Interviewer: The target is a bacterial DUF86 domain-containing protein: MNPFASLDTDKLRNLIGHVTECILELKDIVNTGKEAFLKDRRQYAIAEHYFRRALEGILSAGTHIISRFPVKTKDYQEIIVTLGKLKIIPEDFAQRNKALASYRNRLVHVYWDVPAEELFDTISCHISDLEKFCEYFTKAAKGSFNHKTTAQRSIKK

The starting design is a 70-residue minibinder: NPEIEMLKSIIQGLYIMIGNLVKMKRKVKQEPDDSPEKQMTIKLLNMAIDFLEDIADEVIDELEEVEAQQ

The predicted pose of the binder on its target:
Amino acid sequence: MNPFASLDTDKLRNLIGHVTECILELKDIVNTGKEAFLKDRRQYAIAEHYFRRALEGILSAGTHIISRFPVKTKDYQEIIVTLGKLKIIPEDFAQRNKALASYRNRLVHVYWDVPAEELFDTISCHISDLEKFCEYFTKAAKGSFNHKTTAQRSIKK
Amino acid sequence: NPEIEMLKSIIQGLYIMIGNLVKMKRKVKQEPDDSPEKQMTIKLLNMAIDFLEDIADEVIDELEEVEAQQ
């Protein structure tokens, strides 16, 4: 069996677009400021919704990519680390962000609401990381799993 | 940095456009007849997706270069 059986790049493209839409909503929330966020319970609901959907989109994209390789991962917590081991994302980036899978699990638990200030700070801290996941996954959609195959650059014009 | 934010905005617009083109392609593929018009539409959508991805790849490279200068 070929472990690089064709990647469904259209599925990956759809997931990247979806995560990007979530990122734009989260940027709007962060740009209003922490004080405004803490005063408006509707902002909490919107932020929780889009942050959870962004994390789910990243994990779904990661699962799809990983399924093309002869590796076994049954656990969302392992998806980000495995993406690093496969060099889809840099390993130091994977290590810094491996807790995002656990954070998604916190967001779905009805018993353990994330405090509003913590949610805002976590979103603010991680927006650039979400953007980087989209960039790395875009390279994967082009079939550039190996950094060596993407190292060829034409002169910029 | 306004240059970084501009490049990010361009990339994100490209991602959304690509996703929308993929959705359009999926709808066209669901048509039951494999007419020449259907096949031409899919070919044109694939060409548009490839073109936008080439641009996105170039803009991502530029963003990485600008970020490295900070």

How does it sit?

Designer: Every structure and outcome here is computed, and none is measured. Two binder helices lie across a helical face of the target. On helix 1, Q12, Y15 and I16 gather around the target's T20, while K8 and K25 pair with its E131 and D10. On helix 2, E53, D54, D57 and D61 meet the target's positively charged R13, K139 and K142.

Interviewer: Taking this design as the baseline, would the binder mutation E53->Y leave binding unaffected?

Designer: No, binding is predicted to drop sharply. E53 rests against the target's R13 and K142 and forms a salt bridge with R13. With tyrosine, no reliable pose emerges. A bulky neutral ring is probably a poor substitute for an acid between positive charges.

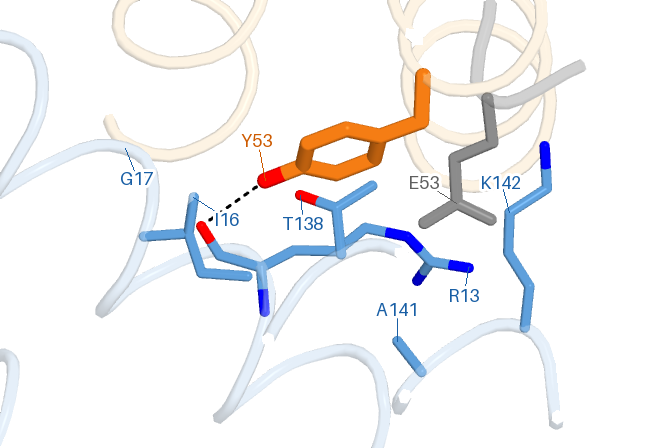
E53->Y beside the target's R13 and K142, with the old side chain gray, the new one orange and target residues blue. These views use one predicted model apiece and draw its polar contacts as dashes; only those that persist from model to model count as bonds in the text.

Interviewer: Are R26->H and I49->L together worth making?

Designer: Probably, yes. A gain in binding is predicted, and this candidate becomes the baseline. Position 26 goes from grazing the target's N14 to grazing its D10, and leucine leans on the target's R13 as isoleucine does. The binder's D50 gains a salt bridge to R13, which may help, though neither mutation can be credited alone.

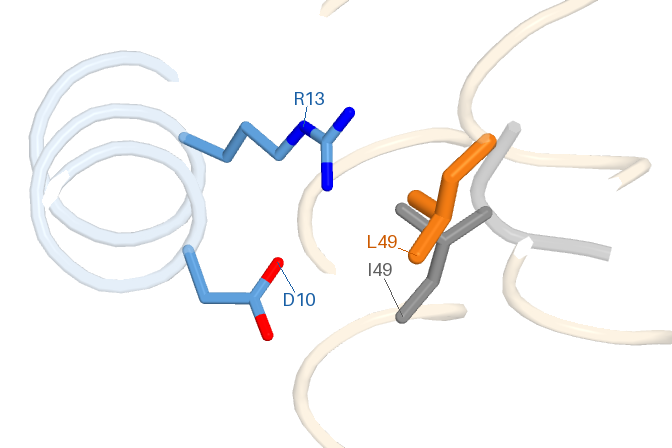
I49->L with the target's D10 and R13.

Interviewer: How would E53->K with I55->M affect complex formation?

Designer: It is predicted to be strongly disfavoured. In the baseline, E53 pairs with the target's R13 and I55 has no lasting contact. The candidate cannot be placed with confidence. I suspect repulsion between the new lysine and R13, although the methionine's part is unknown.

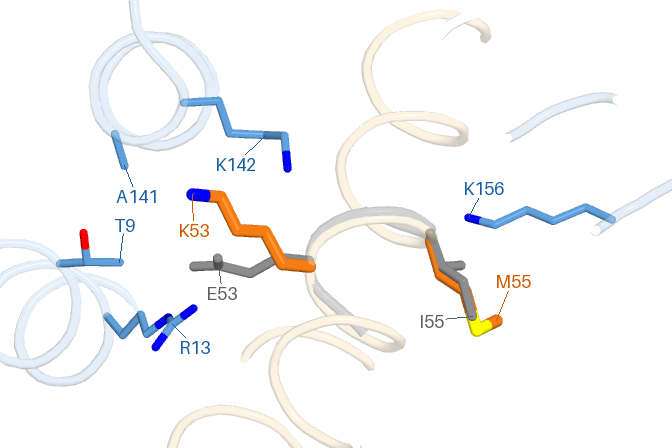
E53->K and I55->M laid onto the earlier design's pose, near the target's R13 and K142.

Interviewer: Help me understand what L49->E plus E53->L does to recognition of the target.

Designer: Predicted recognition suffers badly. L53 lies against the target's R13 and K142 but cannot form a salt bridge. E49 makes one with R13, in place of leucine's nonpolar contact, but also comes near the target's negative D10. Apparently an acid at 49 cannot stand in for one at 53.

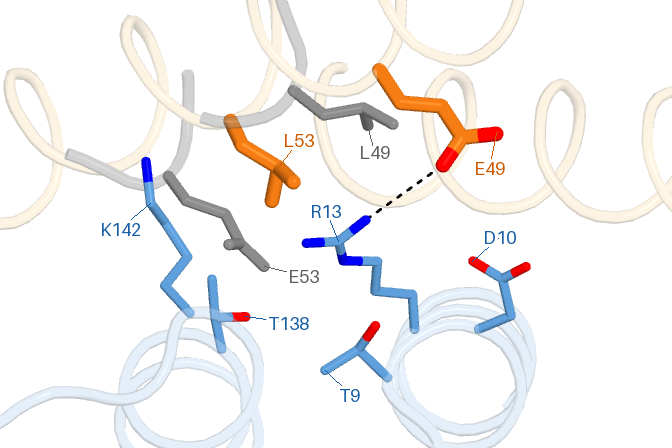
L49->E and E53->L with the target's D10, R13 and K142.

Interviewer: What does Y15->L do to binding?

Designer: It strengthens predicted binding and is carried forward. Tyrosine touches the target's I16, T20, C134 and T138, with hydrogen bonds to T138 and the C134 backbone. Leucine gives up those bonds but still nestles against I16, T20 and T138, and the binder's own I16 now reaches the target's L24. A smaller nonpolar side chain may let the helix settle more snugly.

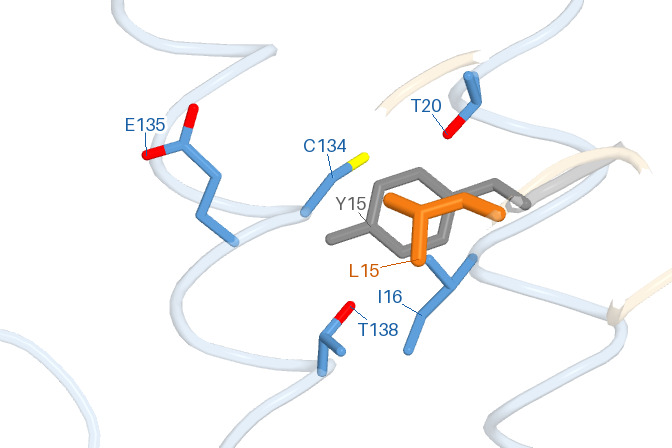
Y15->L among the target's I16, T20, C134 and T138.

Interviewer: Good or bad for binding: K25->R with L63->E?

Designer: Bad, by prediction, so the baseline stays. Like lysine, R25 pairs with the target's D10 while sitting near its positive R13. L63 only brushes the target's E135, whereas E63 bridges to the target's K132 but puts negative charge beside E135. The binder's D50 also loses its bridge to R13. Either mutation could be responsible.

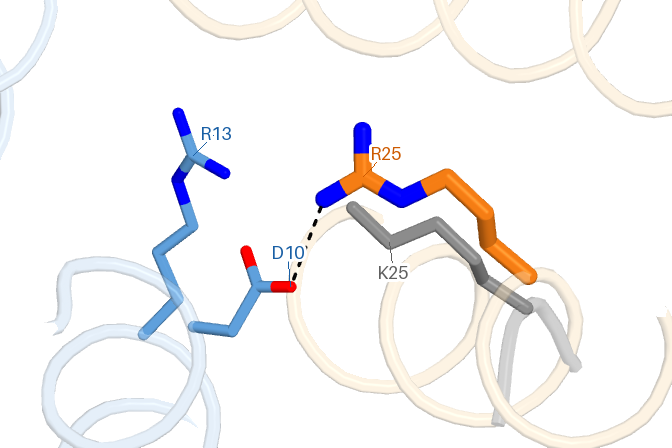
K25->R with the target's D10 and R13.

Interviewer: Would binding be unaffected by Q12->T and E53->F?

Designer: No, a steep fall is predicted. Q12 lies against the target's T20 and L24 and hydrogen-bonds to its K27 and E131, while the shorter threonine hardly reaches E131. F53 contacts the target's R13 and I16, but without the salt bridge. Both helices lose polar contacts, so the damage may be shared.

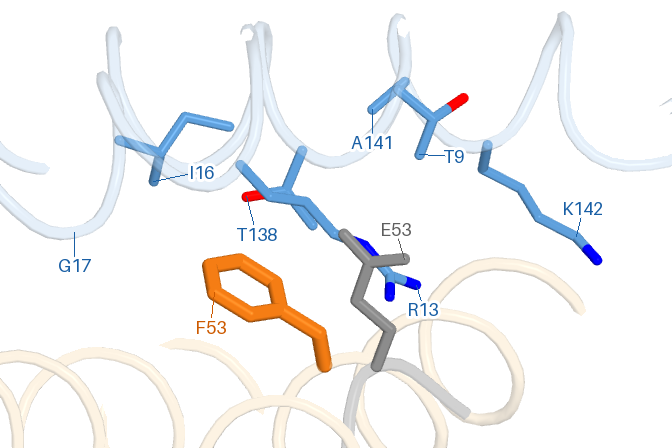
E53->F with the target's R13, I16 and K142.

Interviewer: Is it worth making L49->I and E64->W?

Designer: Probably. Binding is predicted to improve, making this the new baseline. Position 49 returns to isoleucine and stays against the target's R13. E64 only skims the target, but tryptophan spreads over its E135, Y136 and K139 and hydrogen-bonds to E135. That broad ring is the likelier source of the gain, though it isn't tested alone.

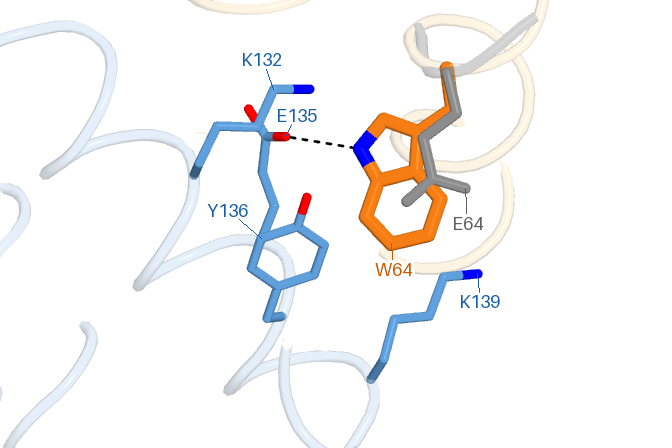
E64->W with the target's E135, Y136 and K139.

Interviewer: What do you expect from D54->A for complex formation?

Designer: It is predicted to be about as favourable as before, and the baseline stands. Aspartate forms a salt bridge with the target's K142, which alanine scarcely touches. That bridge seems dispensable, perhaps because water competes for the charges.

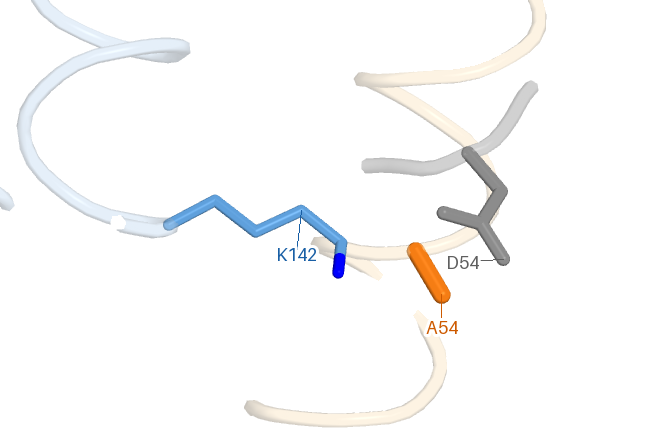
D54->A with the target's K142.

Interviewer: And how does D54->E affect recognition?

Designer: It looks essentially the same in the prediction, so D54 stays. The longer acid keeps the bridge to the target's K142. Since alanine does about as well, this position appears to contribute little.

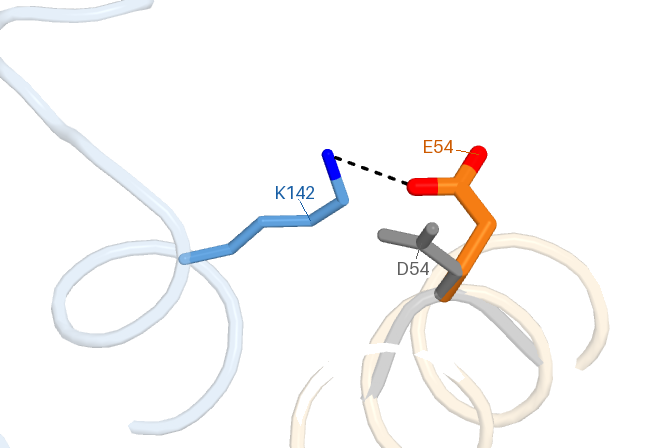
D54->E with the target's K142.

Interviewer: What does D57->E do to binding?

Designer: Nothing notable; predicted binding holds steady and the mutation isn't kept. Glutamate preserves aspartate's salt bridge and packing with the target's K139, but loses a backbone hydrogen bond there and the contact with K142. The retained charge may be what counts.

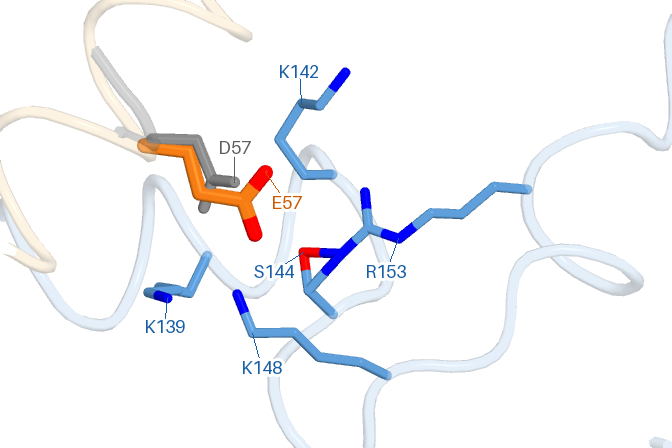
D57->E with the target's K139 and K142.

Interviewer: Are L15->I and I49->V good or bad for binding?

Designer: Neither, as modelled, and the baseline is unchanged. I15 holds on to the target's I16 and T20 but lets go of T138. V49 still meets the target's R13, though the binder's D50 loses its bridge there. Both positions seem to tolerate similar aliphatic side chains.

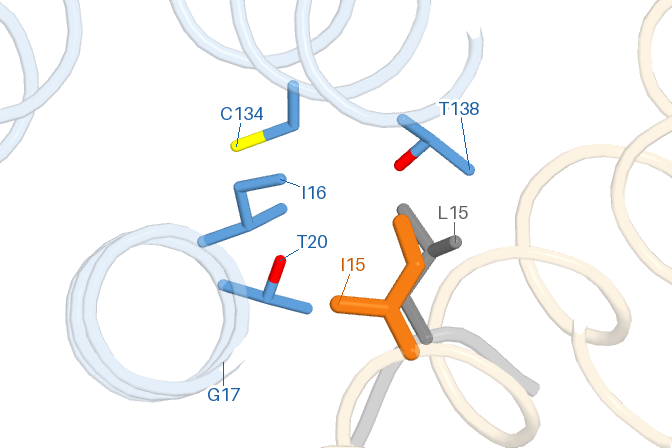
L15->I with the target's I16, T20 and T138.

Interviewer: Is it true that E53->D would leave binding unaffected?

Designer: Yes, essentially, according to the prediction, so E53 remains. Aspartate keeps the salt bridge to the target's R13, although the contact with K142 goes, as does the bridge from the binder's D50. Set against the earlier substitutions here, this suggests charge matters more than length.

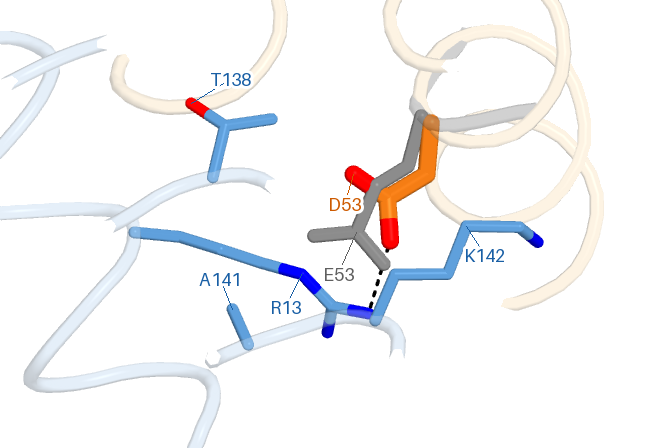
E53->D with the target's R13 and K142.

Interviewer: Would E53->K with D54->S be worthwhile?

Designer: Probably not; binding is predicted to fall a long way. The mutations remove acids that pair with the target's R13 and K142, and no trustworthy pose results. Since alanine is tolerated at 54, the charge reversal at 53 is the likelier cause.

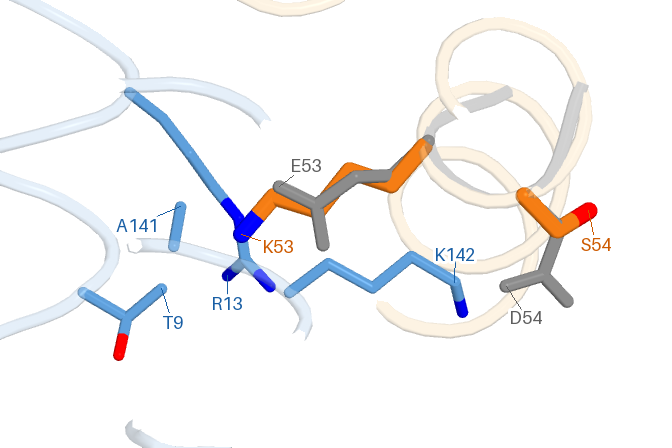
E53->K and D54->S laid onto the earlier design's pose, near the target's R13 and K142.

Interviewer: What happens to complex formation with I18->Y and I49->W?

Designer: It is predicted to be heavily disfavoured. Both isoleucines sit against the target's R13. W49 still touches it, but Y18 makes no consistent contact with the target. Large rings may fit poorly around that arginine, though I can't separate their effects.

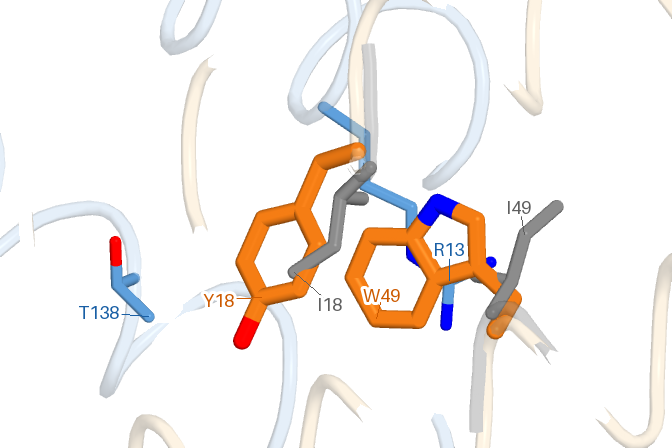
I18->Y and I49->W with the target's R13 and T138.

Interviewer: How do K25->A and I60->V change recognition?

Designer: Recognition is expected to suffer, so neither is kept. Alanine gives up the salt bridge to the target's D10, although it also removes a like charge near R13. Valine keeps isoleucine's contacts with the target's E135 and K139 but falls short of T138. Either loss could account for the decline.

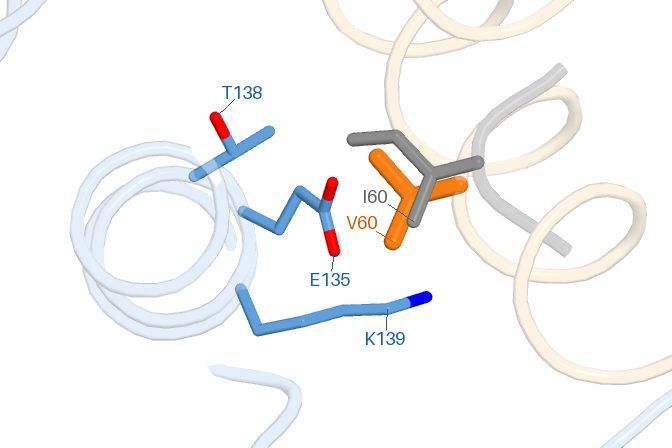
I60->V with the target's E135, T138 and K139.

Interviewer: What do K23->I and D54->T do to binding?

Designer: They greatly weaken it in the prediction. K23 lightly touches the target's N14 and E21, but in the candidate the binder shifts and I23 lands on the target's H49 and Y50. T54 loses the bridge to the target's K142. Alanine loses that too without harm, so the new hydrophobic side chain at 23 may favour another pose, though threonine could contribute.

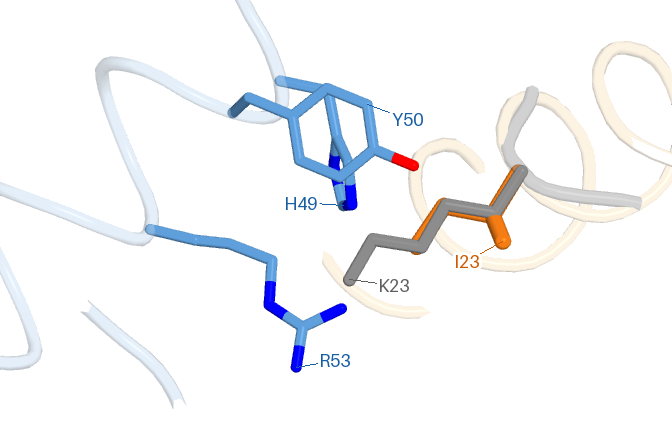
K23->I with the old binder laid onto the new pose, near the target's H49, Y50 and R53.

Interviewer: Good or bad for binding: K23->R?

Designer: Neither; predicted binding is about level, and the baseline stays. Where lysine makes only glancing contact, arginine hydrogen-bonds to the target's N14 and forms a salt bridge with its E21. The contacts don't explain why this brings no gain.

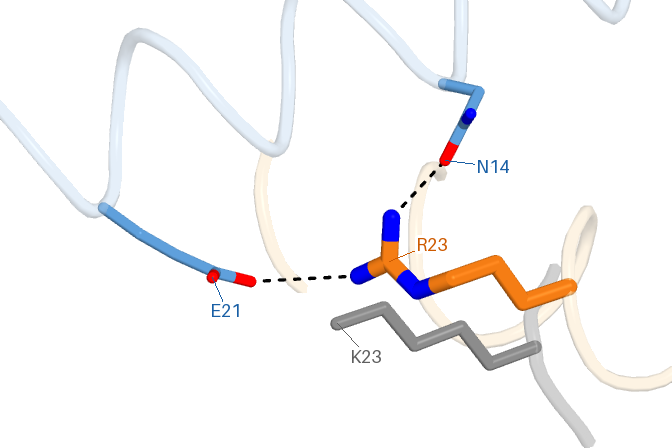
K23->R with the target's N14 and E21.

Interviewer: Which design comes out best overall?

Designer: The one carrying Y15->L, R26->H and E64->W, with position 49 back at isoleucine. It is predicted to bind far better than the start, with a confidently modelled interface.

Its sequence is: NPEIEMLKSIIQGLLIMIGNLVKMKHKVKQEPDDSPEKQMTIKLLNMAIDFLEDIADEVIDELWEVEAQQ

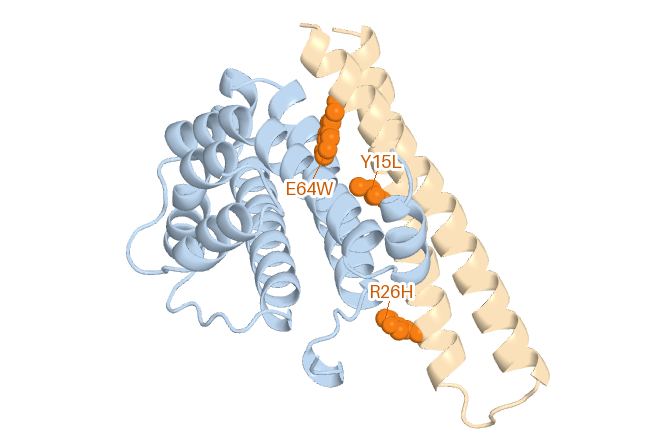
The final complex, with the target pale blue, the binder pale orange and side chains that differ from the start as orange spheres.

Interviewer: So what does this target want from a binder?

Designer: Most clearly, the predictions favour an acid at binder position 53, either glutamate or aspartate, facing the target's R13. Around that arginine, they favour modest aliphatic side chains at 18 and 49. At 15, leucine is preferred to tyrosine against the target's I16, T20 and T138, and isoleucine appears tolerated.

Further along helix 2, the best design has an acid at 57 for the target's K139, with I60 and W64 covering the surface around its E135. On helix 1, it keeps Q12 for hydrogen bonds and K25 for the target's D10. The evidence for 12, 18, 25, 49, 60 and 64 comes from paired mutations, so it is less certain.

The predictions argue against neutral or positive residues at 53 and, more tentatively, against large rings at both 18 and 49, shortening 12 or 60, and a hydrophobic residue at 23. A salt bridge is no guarantee of benefit: removing the one at 54 or adding one at 23 leaves predicted binding about the same.